Interviewer: The target is a peptidase from Actinomycetes, possibly just one domain of it: MIDSRQRLFLGSAGLGALPGWMSALPDVPRRAVLVPTAANPLADAPFVLRAVEVLESAGSRVGVLDLECARATQVERALREAELVFVTGGYAMFLLEHVRRTGFDQIVSDAVRGGSLSYAGISAGAALAGPDLEHLRDADDPGTVASSRGLGLVPFVVLAHRDRGRAARHDRLAAEHGDPSRFVSLSDDQAVAVTGTAWELLSSP

The starting binder is a nanobody: DVQLQESGGGLVQAGGSLRLSCAASGSISSFYLVGWWRQAPGKEREFVARINSRGSITLADSVKGRFTISIDSAENTLALQMNRLKPEDTAVYYCFALRFGLYWGQGTQVTVSS

Predicted complex (target, then binder):
Amino acid sequence: MIDSRQRLFLGSAGLGALPGWMSALPDVPRRAVLVPTAANPLADAPFVLRAVEVLESAGSRVGVLDLECARATQVERALREAELVFVTGGYAMFLLEHVRRTGFDQIVSDAVRGGSLSYAGISAGAALAGPDLEHLRDADDPGTVASSRGLGLVPFVVLAHRDRGRAARHDRLAAEHGDPSRFVSLSDDQAVAVTGTAWELLSSP
Amino acid sequence: DVQLQESGGGLVQAGGSLRLSCAASGSISSFYLVGWWRQAPGKEREFVARINSRGSITLADSVKGRFTISIDSAENTLALQMNRLKPEDTAVYYCFALRFGLYWGQGTQVTVSS
């Protein structure tokens, strides 16, 4: 029986644990694709270039795959050539709109479950790996989606930025759901590393 | 393969102006990000200015109101206009661009004398 061989890094903000996680993968990724699409509506997104710098310092050559501008065939080609995909934060519904439009969701889900592609995500990009992004909807999010379903690679929803005044909201969401494992609330110096069906909390300042 | 080449650095008295240019071997307007960083001796490199793919401009707080960043599409260059220069602006200035990799120029020295 073939089990899922997926590897995911799902963080709130800090990338401090990302290089160590990359070096522990079966093969250190030499080609990474960075998806900055969630950040495109922001006037300033310094975390995009910071992510490029961290990925390159960890040994990956980074290419930008902007789903807002990409056609499906371009997405397929970029992901076929990549060993790691990194999805930045920003507007979750805007990200999801283009994830669906381009077929990114199907390609990434298949490749990550099969173990040929590793997934890293921060904030909205971390939540994308989960079952549903509804609780990340922002009033000024320009994205339009028929469904808020995520990639479903993990059974939990990452709730980022707990230490930015969101702890009470995160705790209410977890309490209302009834299954305490449905939500993983992360402070900015935290990430989750996933191997197959197992996961662990990491310090990632 | 993208090559970036800075020019326009030099020695200037405090209060003066300089204009830096960065020539690119590929179309500068097609990059996801283009911009300028600087590094003074013994210091970490410091963000100065950038333009994103939507044309939005971000300037570091330390240079707001004094520096202007622009793209000249006809010349295929990125420019940094630096006014009211201070000795603290002394550094090597680097052009950068991001698309299929992060590309850097070789740097141009700016020295501001008091």

How do they sit together?

Designer: The nanobody's CDR3 makes backbone hydrogen bonds to a target strand at Val62 and Val64, while its Phe96, Leu98 and Leu102 cover Leu49 and Val52 on a target helix. CDR1 and CDR2 reach target loops and Asn40, with salt bridges to Asp44 and Glu68. Numbering is sequential along each chain, with no antibody scheme. Nothing here is measured in a lab: the structures and each verdict on the interface are computed.

Interviewer: The first step combines Arg54→Lys and Arg99→Lys in the binder. What happens?

Designer: Arg54, in CDR2, lies against the target's Asn40 and forms the Glu68 salt bridge. Arg99, in CDR3, bonds backbone to backbone with Val64. The pair ranks worse, so the starting sequence remains the working design. Both charges survive, yet no reliable placement emerges, and this step cannot separate the two substitutions.

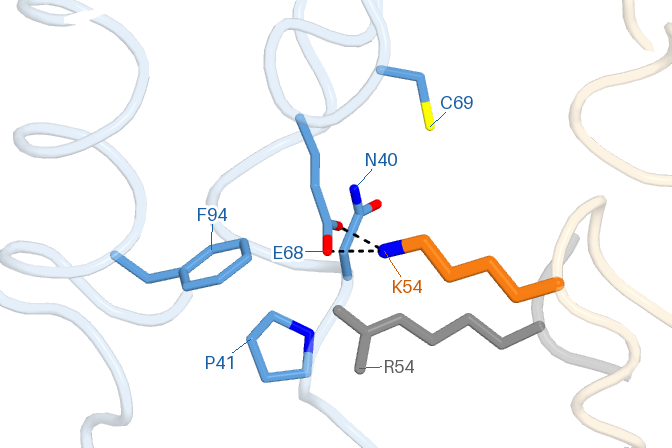
Arg54→Lys near the target's Asn40 and Glu68, with the old side chain gray, the new one orange and target residues blue. Only one of the repeated predictions is pictured each time, with dashes for its possible hydrogen bonds; some don't hold up in repeat predictions, and the text doesn't count them.

Interviewer: What about Ser56→Phe?

Designer: This CDR2 serine only grazes the target's Ala43. Predicted binding is essentially unchanged, and serine stays. The ring does rest on Leu42 and Ala43, but covering this loop apparently adds little.

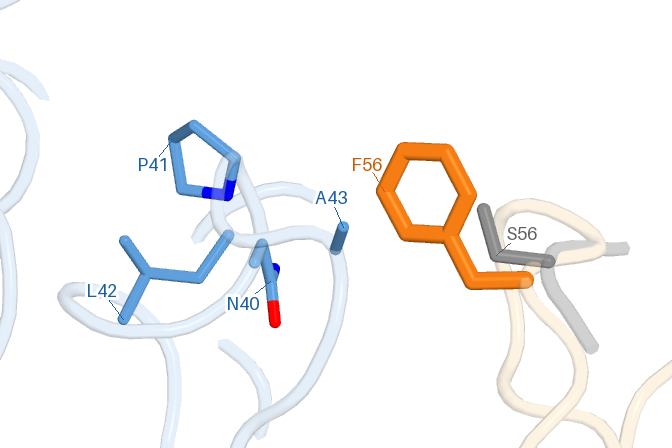
Ser56→Phe beside the target's Leu42 and Ala43.

Interviewer: And Arg54→Lys alone?

Designer: That tests the contact with the target's Asn40 and Glu68 in isolation. It is predicted to weaken binding. Lysine keeps the salt bridge but loses the packing on Asn40, so arginine's broad, flat guanidinium group probably supplies something beyond charge.

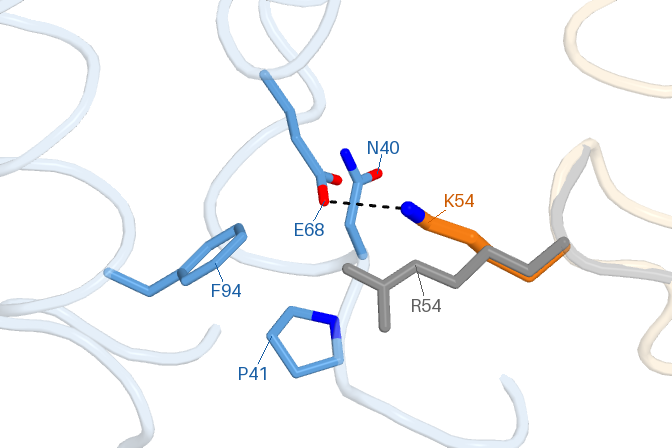
Arg54→Lys with the target's Asn40, Pro41 and Glu68.

Interviewer: How do Asn52→Pro and Phe100→Tyr fare together?

Designer: The binder's Asn52, in CDR2, brushes the target's Leu42 and Ala43, and Phe100, in CDR3, makes a backbone hydrogen bond to Arg61. The calculation strongly disfavors the pair and finds no convincing docked arrangement. Proline may distort CDR2, but the tyrosine could also be responsible.

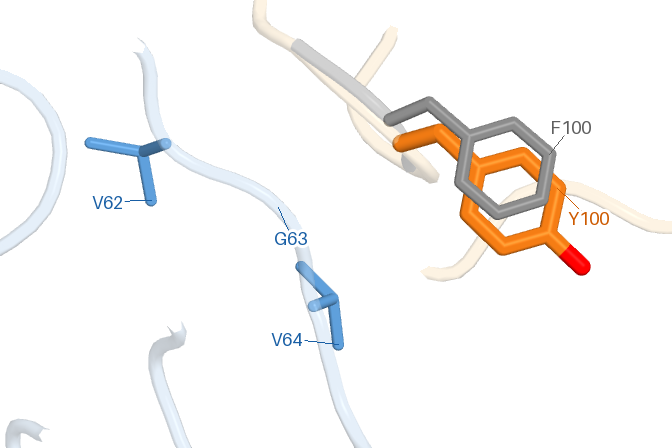
Phe100→Tyr by the target's Val62, Gly63 and Val64.

Interviewer: Next come Phe96→Leu and Tyr103→Val.

Designer: In CDR3, Phe96 rests on the target's Leu49 and Tyr103 hydrogen-bonds to Arg61. The variant ranks about level and is not adopted. Leu96 hardly reaches Leu49, and Val103 has no consistent partner, which suggests that neither original contact is essential.

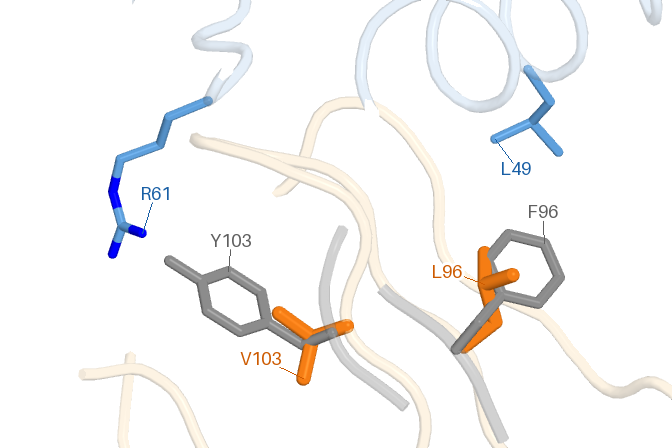
Phe96→Leu and Tyr103→Val with the target's Leu49 and Arg61.

Interviewer: What does Arg99→Lys do by itself?

Designer: Arg99 holds the target's Val64 through its main chain. The calculation is indifferent to the swap, so arginine remains. Lysine makes the same backbone bond, as any similar side chain might. This points to position 54 as the likelier cause of the first step's loss.

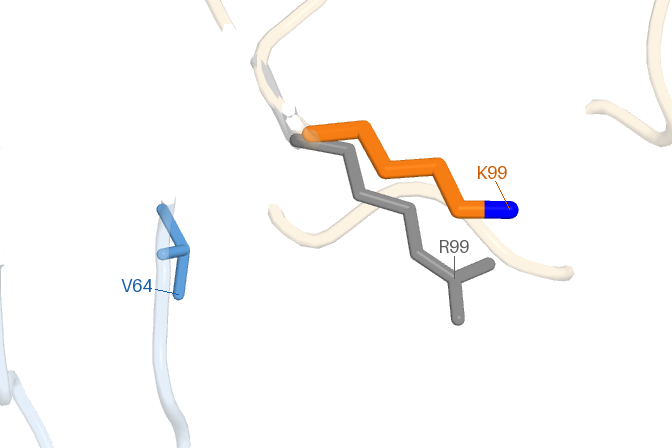
Arg99→Lys next to the target's Val64.

Interviewer: Suppose those positions become Arg54→Leu and Arg99→Ser.

Designer: That replaces the side chain meeting the target's Asn40 and Glu68, and shortens the residue bonded to Val64. The result is expected to be a much weaker binder, with no dependable pose. Leucine cannot form a salt bridge, a plausible cause, although serine's share is unknown.

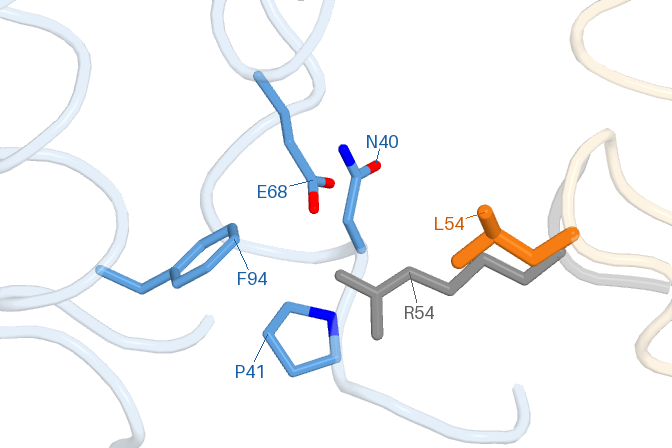
Arg54→Leu, overlaid on the earlier design's pose, near the target's Asn40 and Glu68.

Interviewer: What about Leu102→Asn?

Designer: Leu102, in CDR3, sits on Leu49 and Val52 of the target helix and makes a backbone hydrogen bond to Glu56. Asparagine is predicted to diminish binding sharply, and the complex becomes uncertain. A polar amide is probably a poor cover for those hydrocarbon side chains.

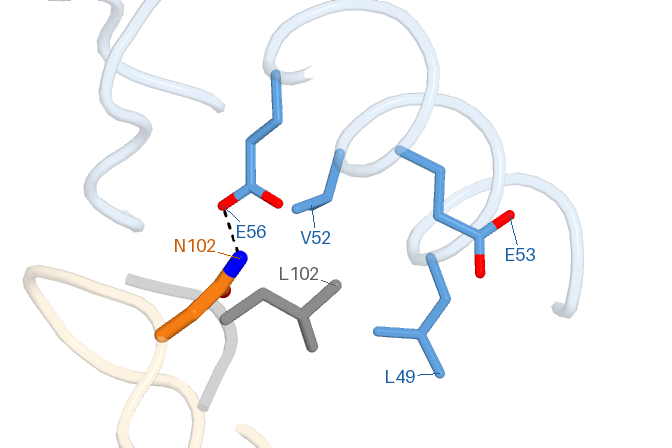
Leu102→Asn against the target's Leu49, Val52, Glu53 and Glu56.

Interviewer: And Leu102→Tyr?

Designer: Here a large ring replaces the leucine on the target's Leu49 and Val52. It ranks far worse, again without a trustworthy pose. Taken with asparagine, this suggests that the site needs leucine's shape as well as its nonpolar character.

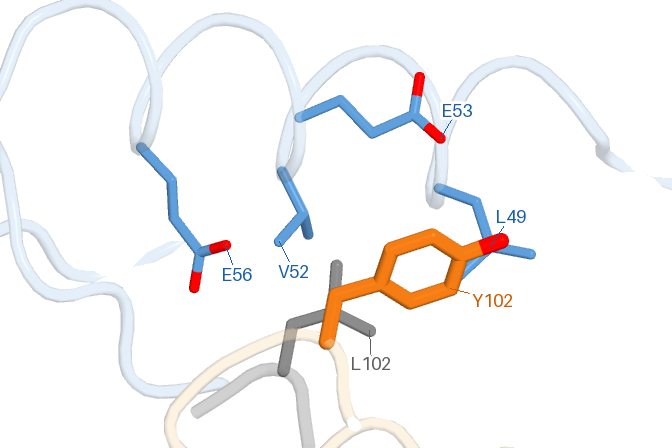
Leu102→Tyr facing the target's Leu49, Val52, Glu53 and Glu56.

Interviewer: Back in CDR2, what comes of Asn52→His?

Designer: The asparagine has only glancing contact with the target's Leu42 and Ala43. Histidine is favored by the calculation and enters the working design. It both packs against and hydrogen-bonds to the target's Asn40, a double role that suits a polar ring. The binder's Tyr32 also gains contact with Asp66, while Arg50 loses its salt bridge to Asp44 and Thr58 loses its hydrogen bond and packing there. The gains seem to outweigh those losses.

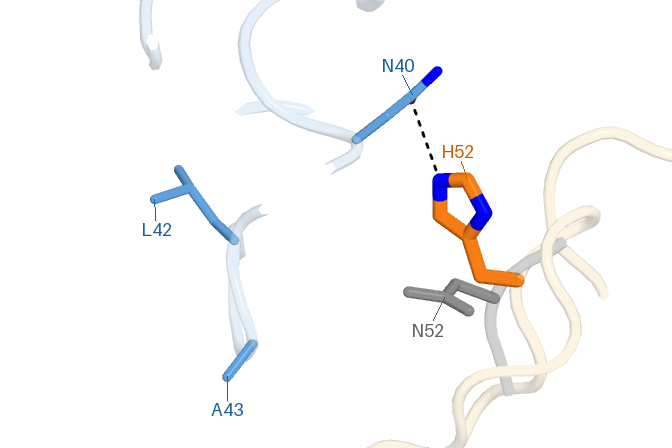
Asn52→His among the target's Asn40, Leu42 and Ala43.

Interviewer: With His52 in place, how does Leu102→Tyr do?

Designer: Leu102 now lies on the target's Val52 and keeps its backbone bond to Glu56. Tyrosine is once more strongly disfavored by the calculation, which cannot settle on a pose. The CDR2 change apparently makes no extra room at the helix.

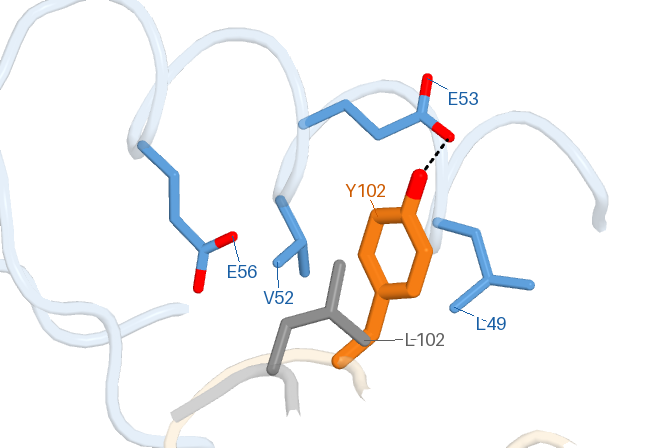
Leu102→Tyr in the His52 design, near the target's Leu49, Val52 and Glu56.

Interviewer: What about Leu98→Phe with Leu102→Phe?

Designer: Both CDR3 leucines touch the target's Val52, and Leu98 also reaches Val64, linking helix and strand. The pair is predicted to weaken binding greatly, leaving no reliable complex. Phenylalanine is still hydrophobic, so bulk or shape is the likely problem, at either position or both.

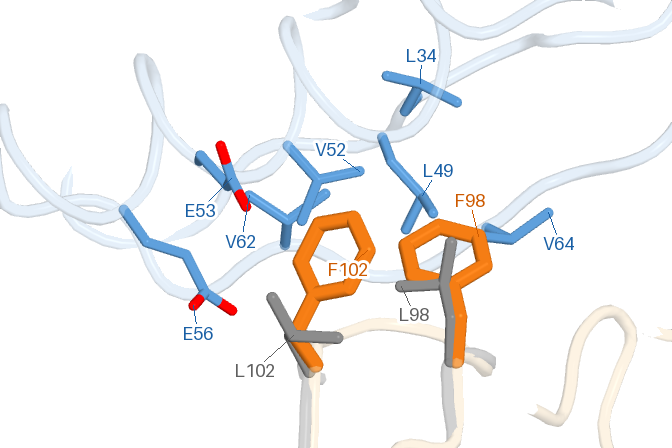
Leu98→Phe and Leu102→Phe, overlaid on the earlier design's pose, around the target's Leu49, Val52 and Val64.

Interviewer: Then Tyr32→Phe and Arg54→Phe?

Designer: Tyr32, in CDR1, contacts the target's Pro36, Val64 and Asp66 and hydrogen-bonds to Asn40. Arg54 lies against Asn40 and Glu68, pairing with the latter's charge. This variant ranks far worse, and its placement is unresolved. It removes both a hydroxyl and a positive charge, so lost polar bonds are a reasonable explanation, though neither substitution is isolated.

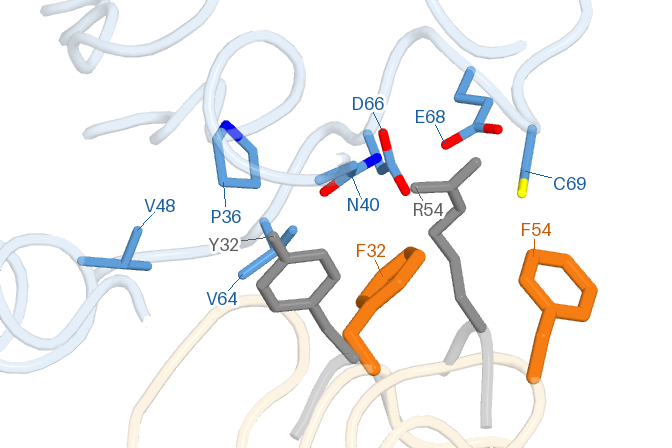
Tyr32→Phe and Arg54→Phe, overlaid on the earlier design's pose, with the target's Pro36, Asn40, Asp66 and Glu68.

Interviewer: How about Leu98→Phe with Gly101→Ser?

Designer: Leu98 spans the target's Val52 and Val64, and Gly101 bonds backbone to backbone with Val62. A much weaker binder is expected, and no clear docking emerges. Both substitutions add bulk where CDR3 meets the strand, so crowding is plausible. Phe98 has now appeared in two poor variants, but never alone.

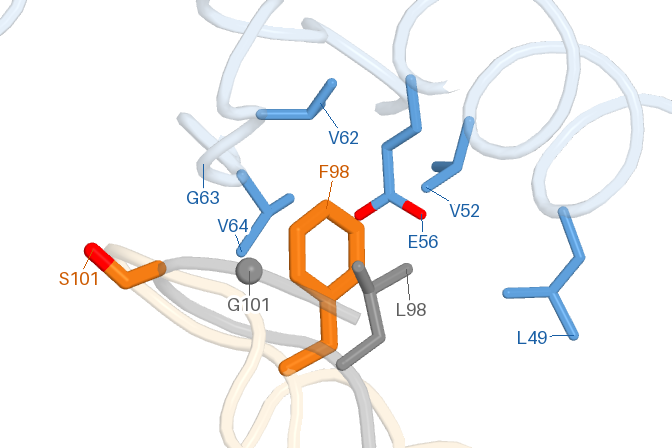
Leu98→Phe and Gly101→Ser by the target's Val52, Val62 and Val64.

Interviewer: What happens with Arg99→Gly and Phe100→Trp?

Designer: Arg99 has its backbone bond to the target's Val64, while Phe100 by now only skims Arg61, Val62 and Gly63. Together they are predicted to boost binding, and both join the working design. Gly99 keeps the Val64 bond. Trp100 packs on the target's Ala78 and makes a backbone hydrogen bond to its Arg31, though Leu102 loses its bond to Glu56. Glycine's flexibility may help the larger ring reach Ala78, but the credit belongs to the pair.

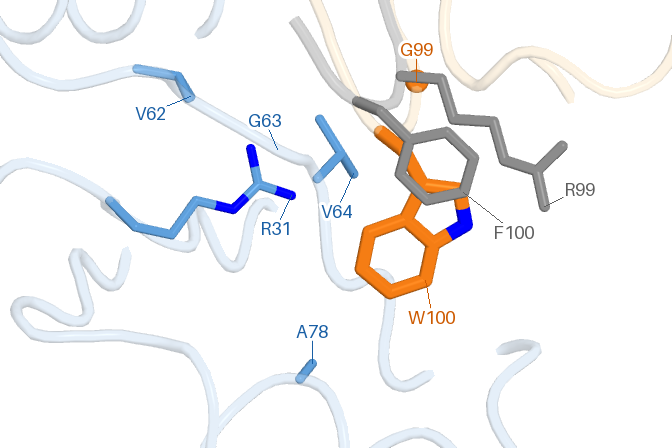
Arg99→Gly and Phe100→Trp with the target's Arg31, Val64 and Ala78.

Interviewer: From there, Gly99→Ile?

Designer: Gly99 meets the target's Val64 through backbone alone. Isoleucine ranks far worse. The hydrogen bond persists, so the contacts do not explain the drop. A branched side chain may restrict the loop shape that goes with Trp100.

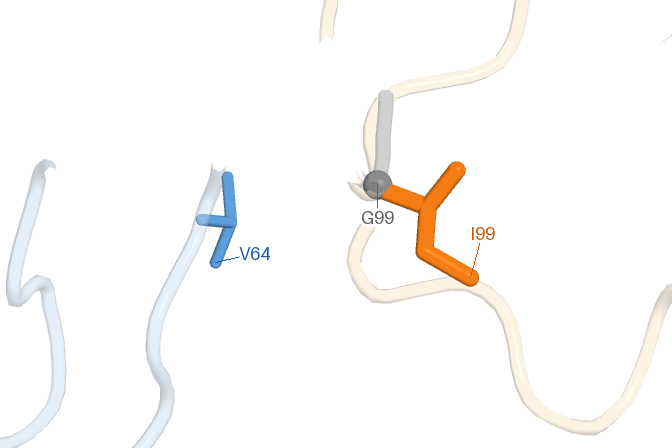
Gly99→Ile beside the target's Val64.

Interviewer: And Gly99→Asn?

Designer: This puts a small polar side chain on the same link to the target's Val64. It is predicted to diminish binding, less severely than isoleucine. The backbone bond holds, but Trp100 comes off Ala78. Since arginine and lysine were interchangeable beside Phe100, the preference for glycine may depend on having tryptophan next door.

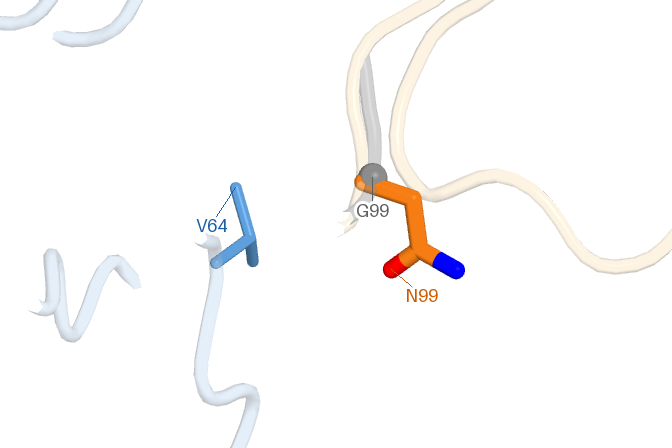
Gly99→Asn beside the target's Val64.

Interviewer: What does Thr58→Val do?

Designer: Since His52 arrived, this CDR2 threonine has had only faint contact with the target's Ala43 and Asp44. Valine is predicted to strengthen binding and is kept. It packs on Asp44, and the binder's framework Phe47 gains contact with the target's Leu49. With threonine's hydrogen bond already gone, a methyl in place of the hydroxyl probably fits more comfortably.

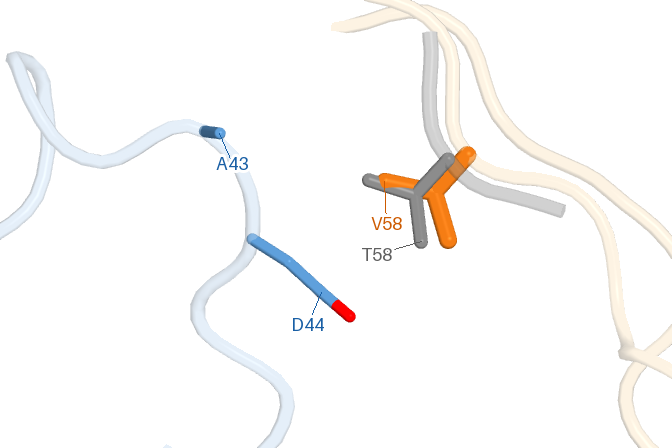
Thr58→Val near the target's Ala43 and Asp44.

Interviewer: Which design comes out best overall?

Designer: The one carrying Asn52→His, Thr58→Val, Arg99→Gly and Phe100→Trp. It ranks far better than the start, and its interface is predicted with confidence.

Its sequence is: DVQLQESGGGLVQAGGSLRLSCAASGSISSFYLVGWWRQAPGKEREFVARIHSRGSIVLADSVKGRFTISIDSAENTLALQMNRLKPEDTAVYYCFALGWGLYWGQGTQVTVSS

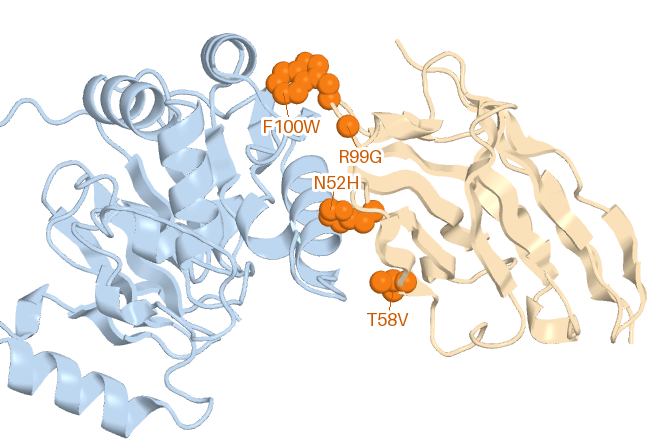
The whole final complex, with the target pale blue, the binder pale orange and side chains that differ from the start as orange spheres.

Interviewer: So what does this target want from a binder?

Designer: The predictions favor a CDR3 that bonds through its backbone to the target's Val64, with glycine at binder position 99 and tryptophan at 100 reaching the target's Ala78. They favor leucine at 102 against the helix, while Leu98 bridges the target's Val52 and Val64, and the binder's Leu33, Phe47 and Phe96 cover Leu49.

Around the target's Asn40 they favor side chains that both pack and make polar bonds: the binder's Tyr32, His52 and Arg54, the last also pairing with Glu68. At Asp44, packing from the binder's Val58 serves well without a salt bridge.

They disfavor asparagine or tyrosine at binder position 102, lysine at 54, and isoleucine or asparagine at 99 beside Trp100. Phe32, Pro52, Phe98, Ser101, Phe102 and nonpolar residues at 54 also warrant caution, though the evidence against them comes only from paired substitutions.